Mutational analysis of a minibinder against a valyl-tRNA synthetase tRNA-binding arm domain

The target was the valyl-tRNA synthetase tRNA-binding arm domain-containing protein from Pandoraea.

Target sequence: MSLFLADEKPFVAVGAGRQQALEADVQRLKEVVASVQRKFDAGSDAVTAELLAARQRELINAQDELAKILEERSRAFA

Starting binder sequence: MSKKMRKAKKAYKKAKKAADKLSKKIGKKSKKVRNFKRGLKIIEELIKKKEKKGASPAVWKNLFTWAESILKRIKKAIKKA

Folding the sequences together gives this model.
């Protein structure tokens, strides 16, 4: 139980840090989905429509969370 | 009511119809048919959730692209059957 862990938490990054983390997640998931999508489109039996859809769901949920954060920040400015 | 939402729903409906056609051709217990339908079920659930809650244009574009990709694979499978 060190004070180090508590006092340097990027509280300021609650909005901005979460946004940056989500942007990184979205980018990573786009790359994963693109790879799985190429294999699916090529007809690979190892990549099922269910597997592709599961990866796409992860990407969509991350995109939706990012959009919500951006909307909240826009509304706060107004 | 957005254009992108309607495109995604239309593409899903086309893919669903194609999966049903494949099912009649090679049997509904076929592993291929069941895998396609499981993927389409996930897309359907996401479309319903995002229609209710709203979603960004990027989300609707992704849903459209995915439904069309599955449709293309199903059409290939129908052709080979």
């Amino acid at each position: 139980m060190s004070l180090f862990l508590a006092d340097e938490k990027p509280f300021v990054a609650v909005g901005a840090g979460r946004q940056q983390a989500l942007e990184a997640d979205v980018q990573r998931l786009k790359e994963v989905v693109a790879s799985v999508q190429r294999k699916f489109d090529a007809g690979s039996d190892a990549v099922t429509a269910e597997l592709l859809a599961a990866r796409q769901r992860e990407l969509i949920n991350a995109q939706d969370e990012l959009a919500k954060i951006l909307e909240e920040r826009s509304r706060a400015f107004a | 009511m957005s254009k992108k939402m309607r495109k995604a729903k239309k593409a899903y409906k086309k893919a669903k119809k194609a999966a049903d056609k494949l099912s009649k051709k090679i049997g509904k217990k076929s592993k291929k048919v069941r895998n396609f339908k499981r993927g389409l079920k996930i897309i359907e659930e996401l479309i319903k959730k995002k229609e209710k809650k709203g979603a960004s244009p990027a989300v609707w574009k992704n849903l459209f692209t995915w439904a069309e990709s599955i449709l293309k694979r199903i059409k290939k499978a129908i052709k080979k059957a």

All structures and outcomes were computed, and none was tested experimentally.

1. V59A: a far better predicted binder than the starting design. On binder helix 3, valine had rested against target I60 and D64, whereas alanine reached only I60, and binder N62 lost its contact with I60. These losses did not explain the gain, although alanine may have suited the helix better than β-branched valine. This variant became the reference, meaning the best design so far and the parent of subsequent variants.

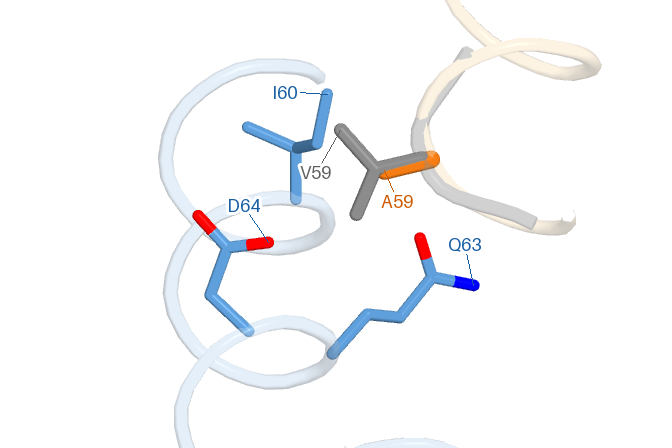
V59A beside target I60, Q63 and D64, with the old side chain in gray, the new one in orange and target residues in blue. Each close-up shows one of several predicted models, with close polar atoms joined by dashes; the text goes by what most predictions agree on, which may be fewer bonds.

2. With E68Q, the binder was predicted to hold the target more loosely. Neither residue at this helix 3 position made lasting contact with the target. Elsewhere, hydrogen bonds appeared from binder K50 to target N61 and from binder S56 to target D64, so the contacts offered no clear reason for the decline. E68 was retained.

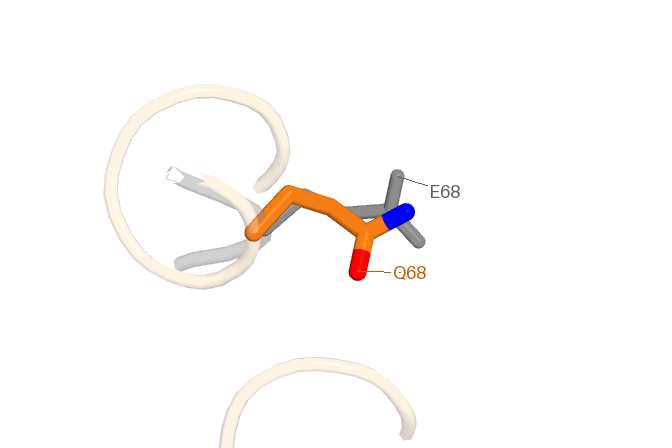
E68Q, with no target residue near enough to be drawn.

3. Variant F36M/L63F had much lower predicted affinity than the reference. On binder helix 2, residue 36 exchanged target A49 for F40, while residue 63 on helix 3 stayed against target I60. The hydrogen bonds gained in variant 2 reappeared. Removing one aromatic ring and adding another may have disturbed the fit between the binder helices, but the mutations were not separated, and both were discarded.

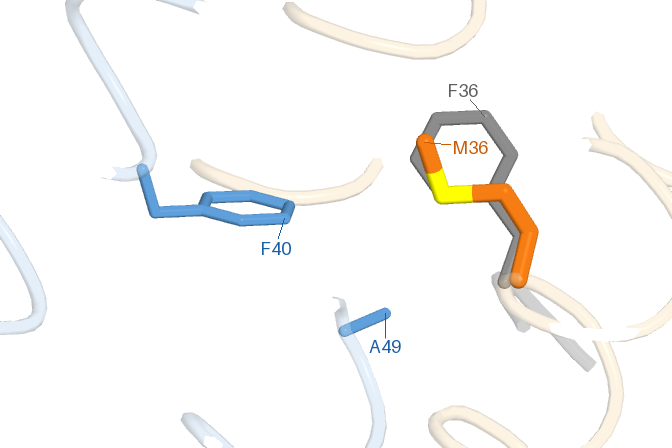
F36M with target F40 and A49.

4. G39R/I43S: a far worse predicted binder. On binder helix 2, G39 had grazed target A49, E50 and A53, and I43 had lain against A53. The variant could not be placed reliably on the target, leaving its contacts unknown. Arginine may have been too large for this close approach, or serine may have removed useful nonpolar surface. Neither mutation was kept.

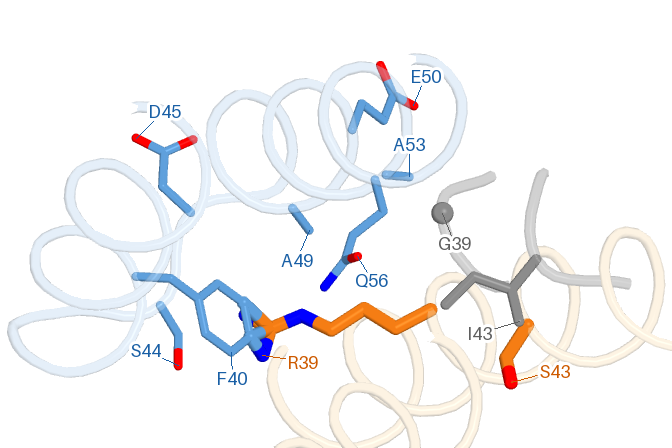
G39R/I43S with nearby target residues, including F40, A49, E50 and A53.

5. With K50M/W66L, the binder was predicted to hold the target more tightly. On helix 2, K50 had contacted target I60 and formed a salt bridge with D64; methionine only brushed I60. On helix 3, W66 had lain across target Q56 and I60, whereas leucine settled against L52, A53 and Q56. Binder N62 and S69 also gained packing against target Q56 and F40, respectively. Leucine may have let helix 3 sit closer, although its contribution was not isolated. The double mutant became the reference.

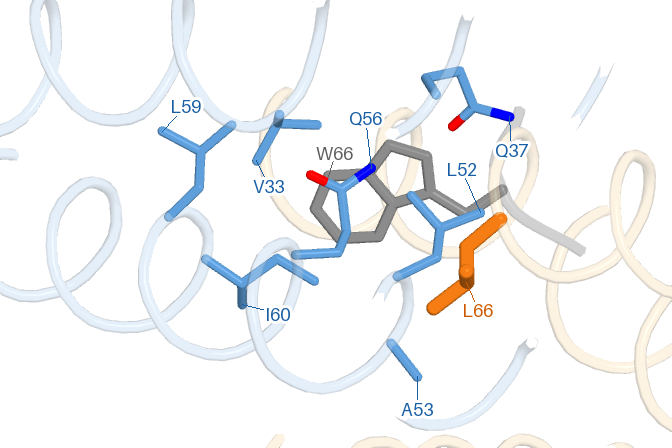
W66L with surrounding target residues, including L52, A53, Q56 and I60.

6. Variant L46E/N62W showed a large decrease in predicted affinity. On binder helix 2, residue 46 lost target I60 but stayed against R57, which now formed salt bridges with binder E46 and E45. On helix 3, tryptophan covered target Q56, L59 and I60, giving up the hydrogen bonds from N62 to target Q56 and Q63. Its bulk or the lost interactions may have outweighed the new charge pairs. Both mutations were dropped.

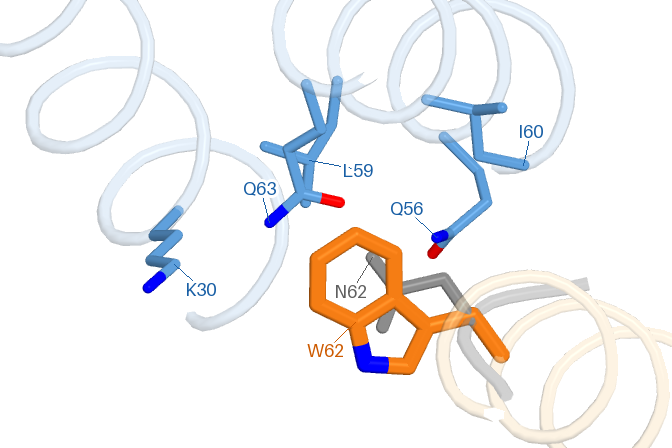
N62W with nearby target residues, including Q56, L59, I60 and Q63.

7. N62L: essentially no change in predicted binding. The binder backbone at this position kept its hydrogen bond to target Q56, while the side chain traded packing against Q56 and a hydrogen bond to Q63 for contact with target L59 and I60. The nonpolar gain plausibly offset the polar loss. The reference was unchanged.

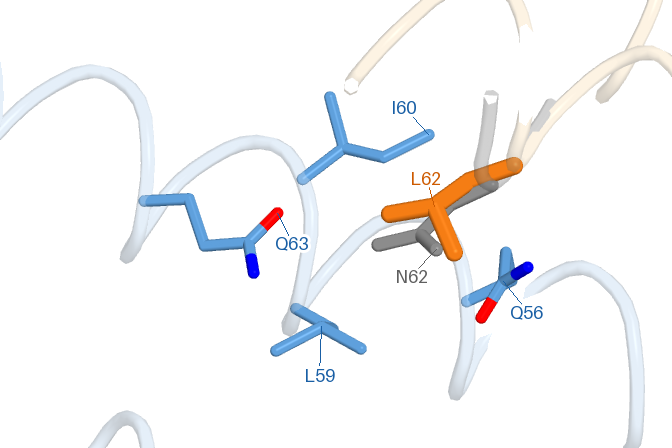
N62L with target Q56, L59, I60 and Q63.

8. With I42Q/A55N, modelled binding was looser. On binder helix 2, I42 had spanned target A53, A54 and R57. Glutamine kept the alanine contacts and hydrogen-bonded to the target backbone at E50 and A54, but lost R57. In the binder loop, residue 55 went from skimming target D64 to hydrogen-bonding with it. The new bonds may not have repaid the cost of taking amides out of water, and neither mutation was retained.

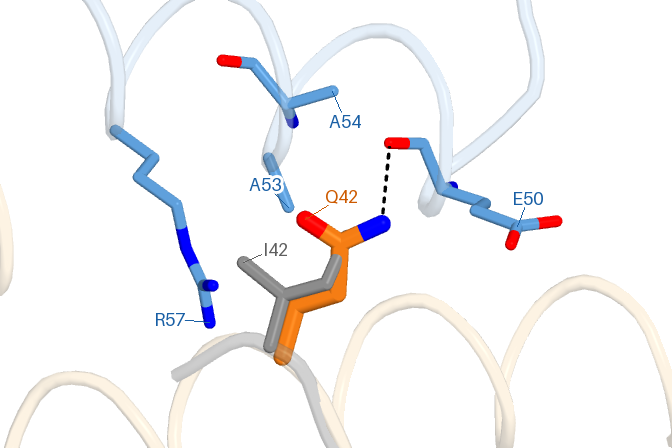
I42Q with target E50, A53, A54 and R57.

9. Variant L46F had lower predicted affinity than the reference. Phenylalanine preserved the contacts of this helix 2 leucine with target R57 and I60 and extended to N61. Broader contact thus brought no benefit, perhaps because a rigid ring fitted this partly polar surface poorly. L46 was retained.

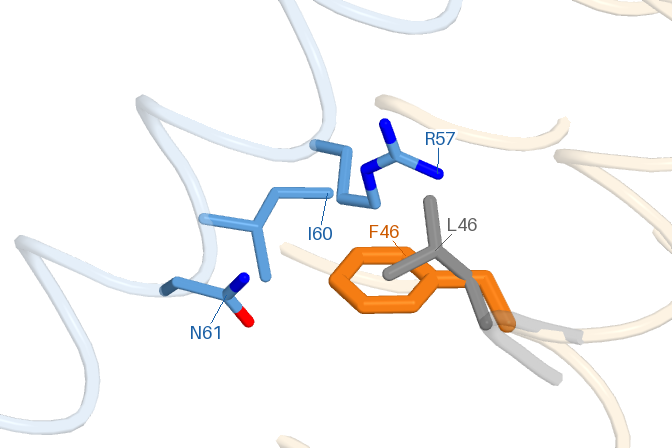
L46F with target R57, I60 and N61.

10. N62Q: a better predicted binder. Glutamine, longer by a methylene group, kept the hydrogen bond to target Q63 and lay against I60, while the contacts with Q56 were lost. Binder F36 also gained contact with target A49. Unlike leucine or tryptophan at this helix 3 position, glutamine reached I60 without giving up Q63, which may account for its advantage. This variant became the reference.

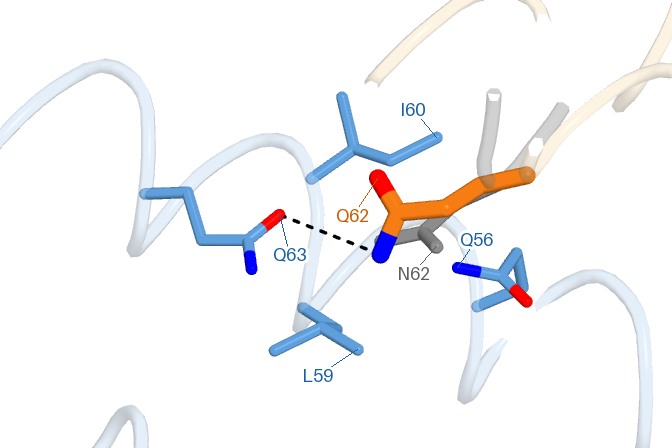
N62Q with target Q56, L59, I60 and Q63.

11. With L66F, the binder was predicted to hold the target far more loosely. Phenylalanine met the same target residues as leucine: L52, A53 and Q56. However, binder I42 lost target A54, binder S69 lost its hydrogen bond to target D41, and binder Q62 switched its bond from target Q63 to Q56. The ring probably displaced neighbouring parts of the interface, consistent with the gain when tryptophan was removed in variant 5. L66 was retained.

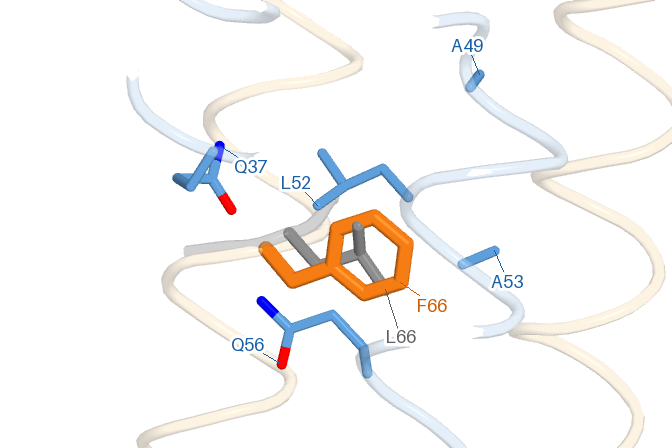
L66F with target Q37, A49, L52, A53 and Q56.

12. Variant S69R roughly matched the reference in predicted affinity. On binder helix 3, serine had hydrogen-bonded to target Q37 and D41 and touched F40. Arginine kept the Q37 bond, lay along that residue and formed a salt bridge with D41, but left F40. An exposed salt bridge often adds little, and this one may merely have replaced what serine supplied. The mutation was not adopted.

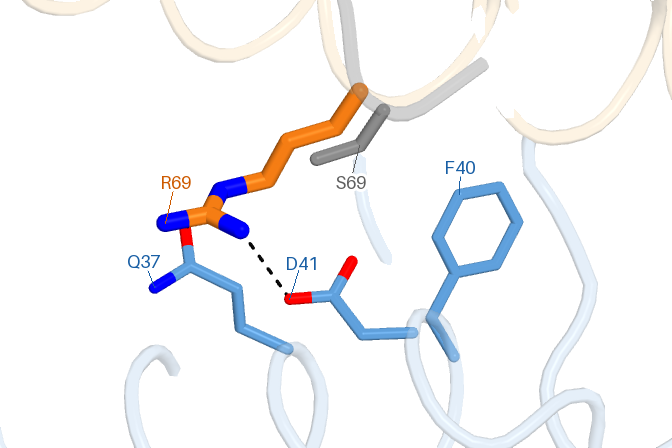
S69R with target Q37, F40 and D41.

13. S69R/K76R: no appreciable change in predicted binding. Binder R69 again engaged target Q37 and D41, this time preserving contact with F40. Further along helix 3, K76 had scarcely reached target D41, whereas arginine hydrogen-bonded to its backbone. Comparison with variant 12 suggested that K76R added little, and the reference stood.

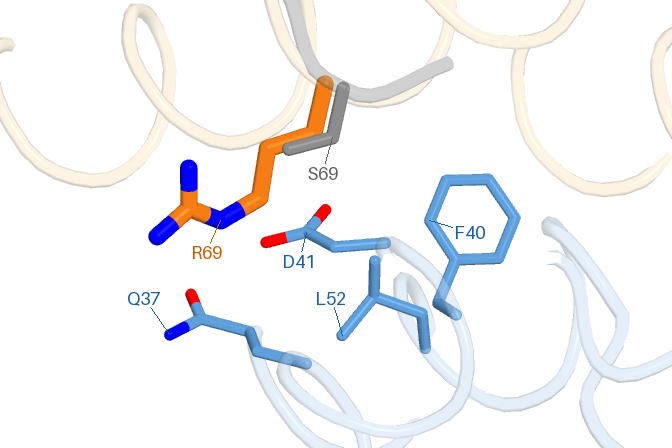
S69R in the double mutant, with target Q37, F40, D41 and L52.

14. With L63I, the binder was expected to hold the target much as the reference did. Leucine at this helix 3 position no longer contacted the target consistently, and isoleucine only grazed target I60. Binder F36 lost target A49, and binder S69 lost its hydrogen bond to target D41. A conservative exchange at the edge of the interface appeared to be tolerated, but it was not carried forward.

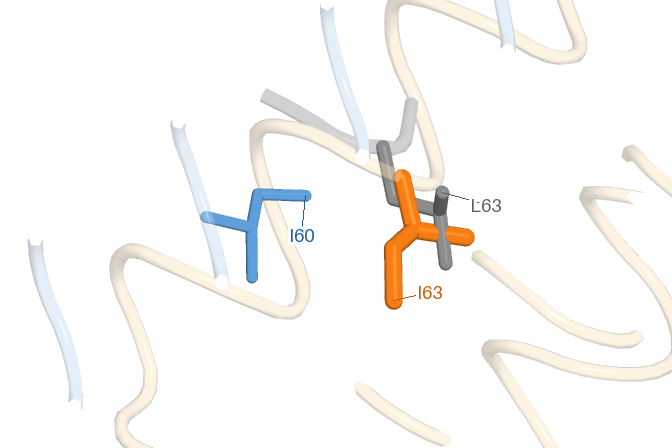
L63I with target I60.

15. Variant L46S had about the same predicted affinity as the reference. Leucine had rested against target R57, which serine hardly reached. Binder E45 formed a salt bridge with that arginine, and binder Q62 gained a hydrogen bond to target Q56, possibly in compensation. Alongside variant 9, this suggested that position 46 tolerated a smaller side chain more readily than a larger one. L46 was kept.

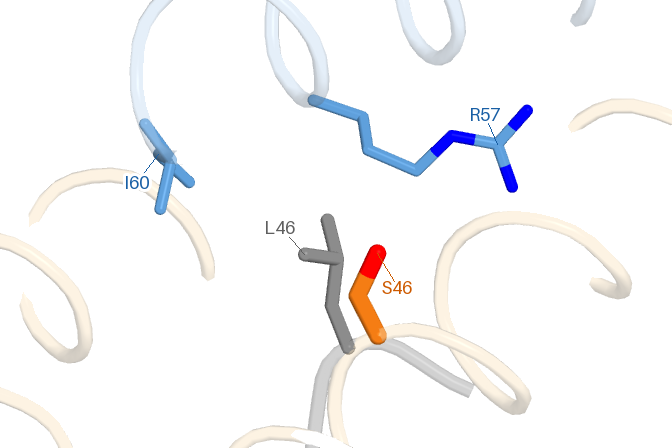
L46S with target R57 and I60.

16. T65D: predicted binding essentially unchanged. Threonine on binder helix 3 had made only glancing contact with target Q37, and aspartate had no persistent partner on the target. Binder F36 again lost target A49. Position 65 seemed too peripheral for the added charge to matter, and the mutation was not adopted.

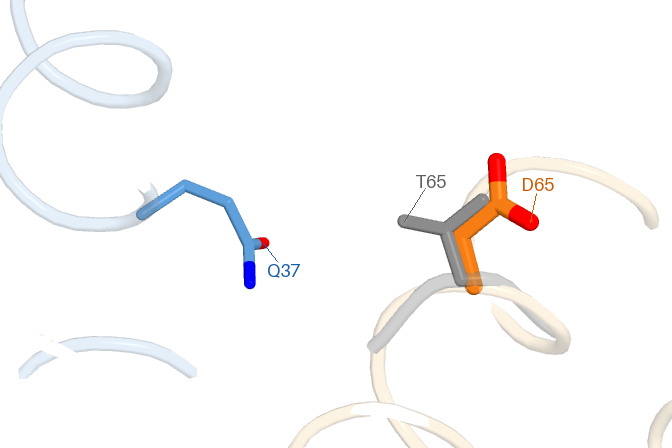
T65D with target Q37.

17. With I42K/K53R, the binder was predicted to bind more loosely. Lysine at position 42 kept contact with target A53 and A54 and added E50, but put a positive charge near R57, against which isoleucine had rested. Later in helix 2, arginine preserved the salt bridge from binder position 53 to target D64 and gained a hydrogen bond to target N61, while binder K49 lost its own. Repulsion from R57 was a plausible cause, though I42K was not tested alone. Both mutations were discarded.

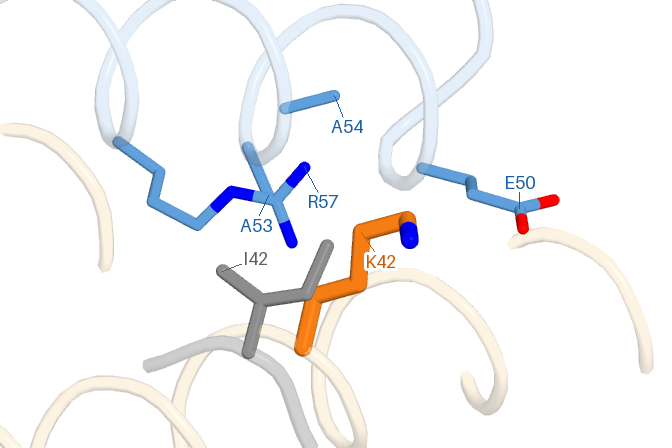
I42K with target E50, A53, A54 and R57.

18. Variant A59L/K76R was level with the reference in computed affinity. Binder A59 had only skimmed target I60, whereas leucine lay against I60 and Q63. Binder R76 again bonded to the backbone of target D41. Target I60 also gained contact with binder M50 but lost it with Q62, suggesting that packing was redistributed without being improved. Neither mutation was kept.

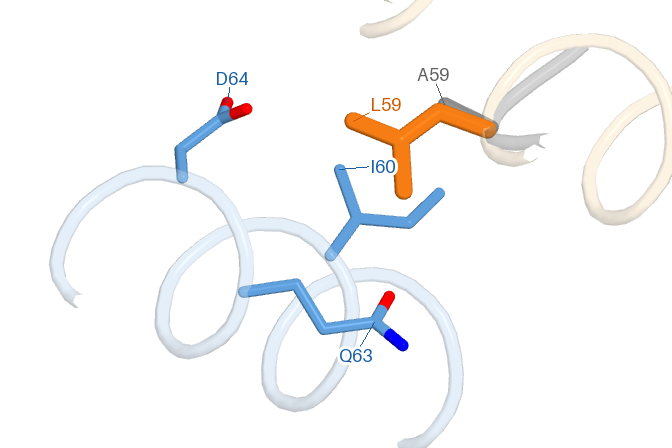
A59L with target I60, Q63 and D64.

19. A59L/S69R: no clear change in predicted binding. Leucine extended the reach of binder position 59 to target I60, Q63 and D64, and binder R69 repeated its hydrogen bond to target Q37 and salt bridge with D41. Tolerance of leucine in both pairings suggested that the original valine had been disfavoured for its branching or low helix propensity more than for its size. The reference was unchanged.

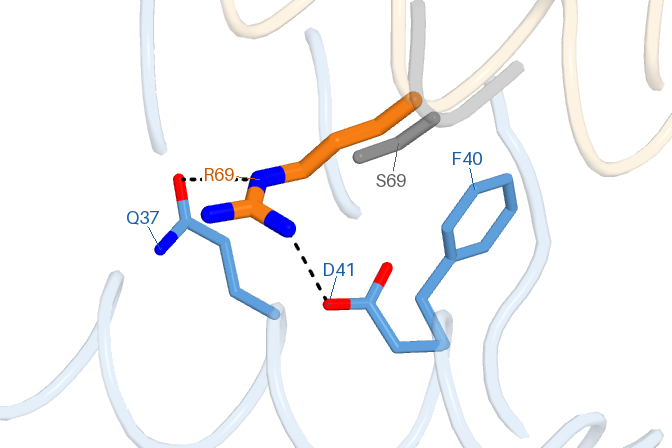
S69R with target Q37, F40 and D41.

The best design was variant 10, which carried K50M/V59A/N62Q/W66L. It had a confidently modelled interface and was predicted to bind far better than the starting design.

Final binder sequence: MSKKMRKAKKAYKKAKKAADKLSKKIGKKSKKVRNFKRGLKIIEELIKKMEKKGASPAAWKQLFTLAESILKRIKKAIKKA

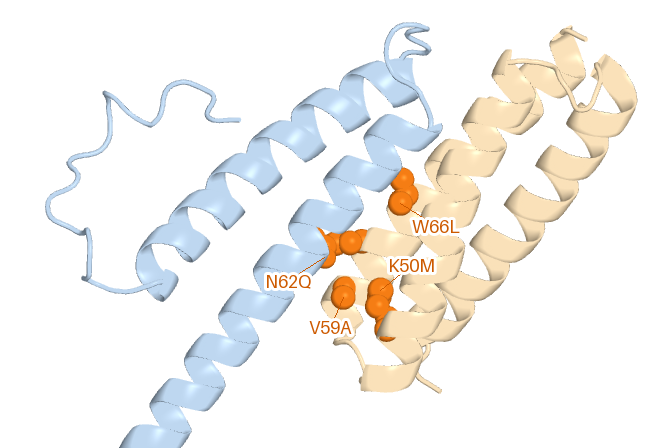
The final complex, with the target in pale blue, the binder in pale orange and side chains that differ from the start as orange spheres.

Overall, the predictions favoured a compact aliphatic centre on binder helices 2 and 3. Binder I42 covered target A53, A54 and R57, binder L66 met target L52, A53 and Q56, and binder I70 lay against target F40 and A49. Binder N35, F36 and R38 contacted target T48, A49 and E50, respectively. The case for leucine at position 66 was the most direct, whereas support for binder F36, G39, I42 and I43 came from paired mutations.

Around this centre, the predictions favoured alanine over valine at binder position 59, and glutamine at position 62 to reach both target I60 and Q63. Serine sufficed at position 69 for hydrogen bonds to target Q37 and D41. Basic residues served the two ends: binder K49 and K53 engaged target N61 and D64, and binder R73 bonded to the target backbone at F40 and S44 and paired with D45. Binder N35, R38, K49, I70 and R73 were never varied, so their importance was inferred from contacts alone.

The predictions disfavoured aromatic rings at binder positions 46 and 66 and, for no evident reason, E68Q. Paired mutations also argued against a polar or positive residue at 42, a bulky one at 39, a small polar one at 43, and aromatics at 62 or 63. Extra peripheral hydrogen bonds and salt bridges generally brought no predicted gain; the fit of each side chain appeared to matter more than added contact.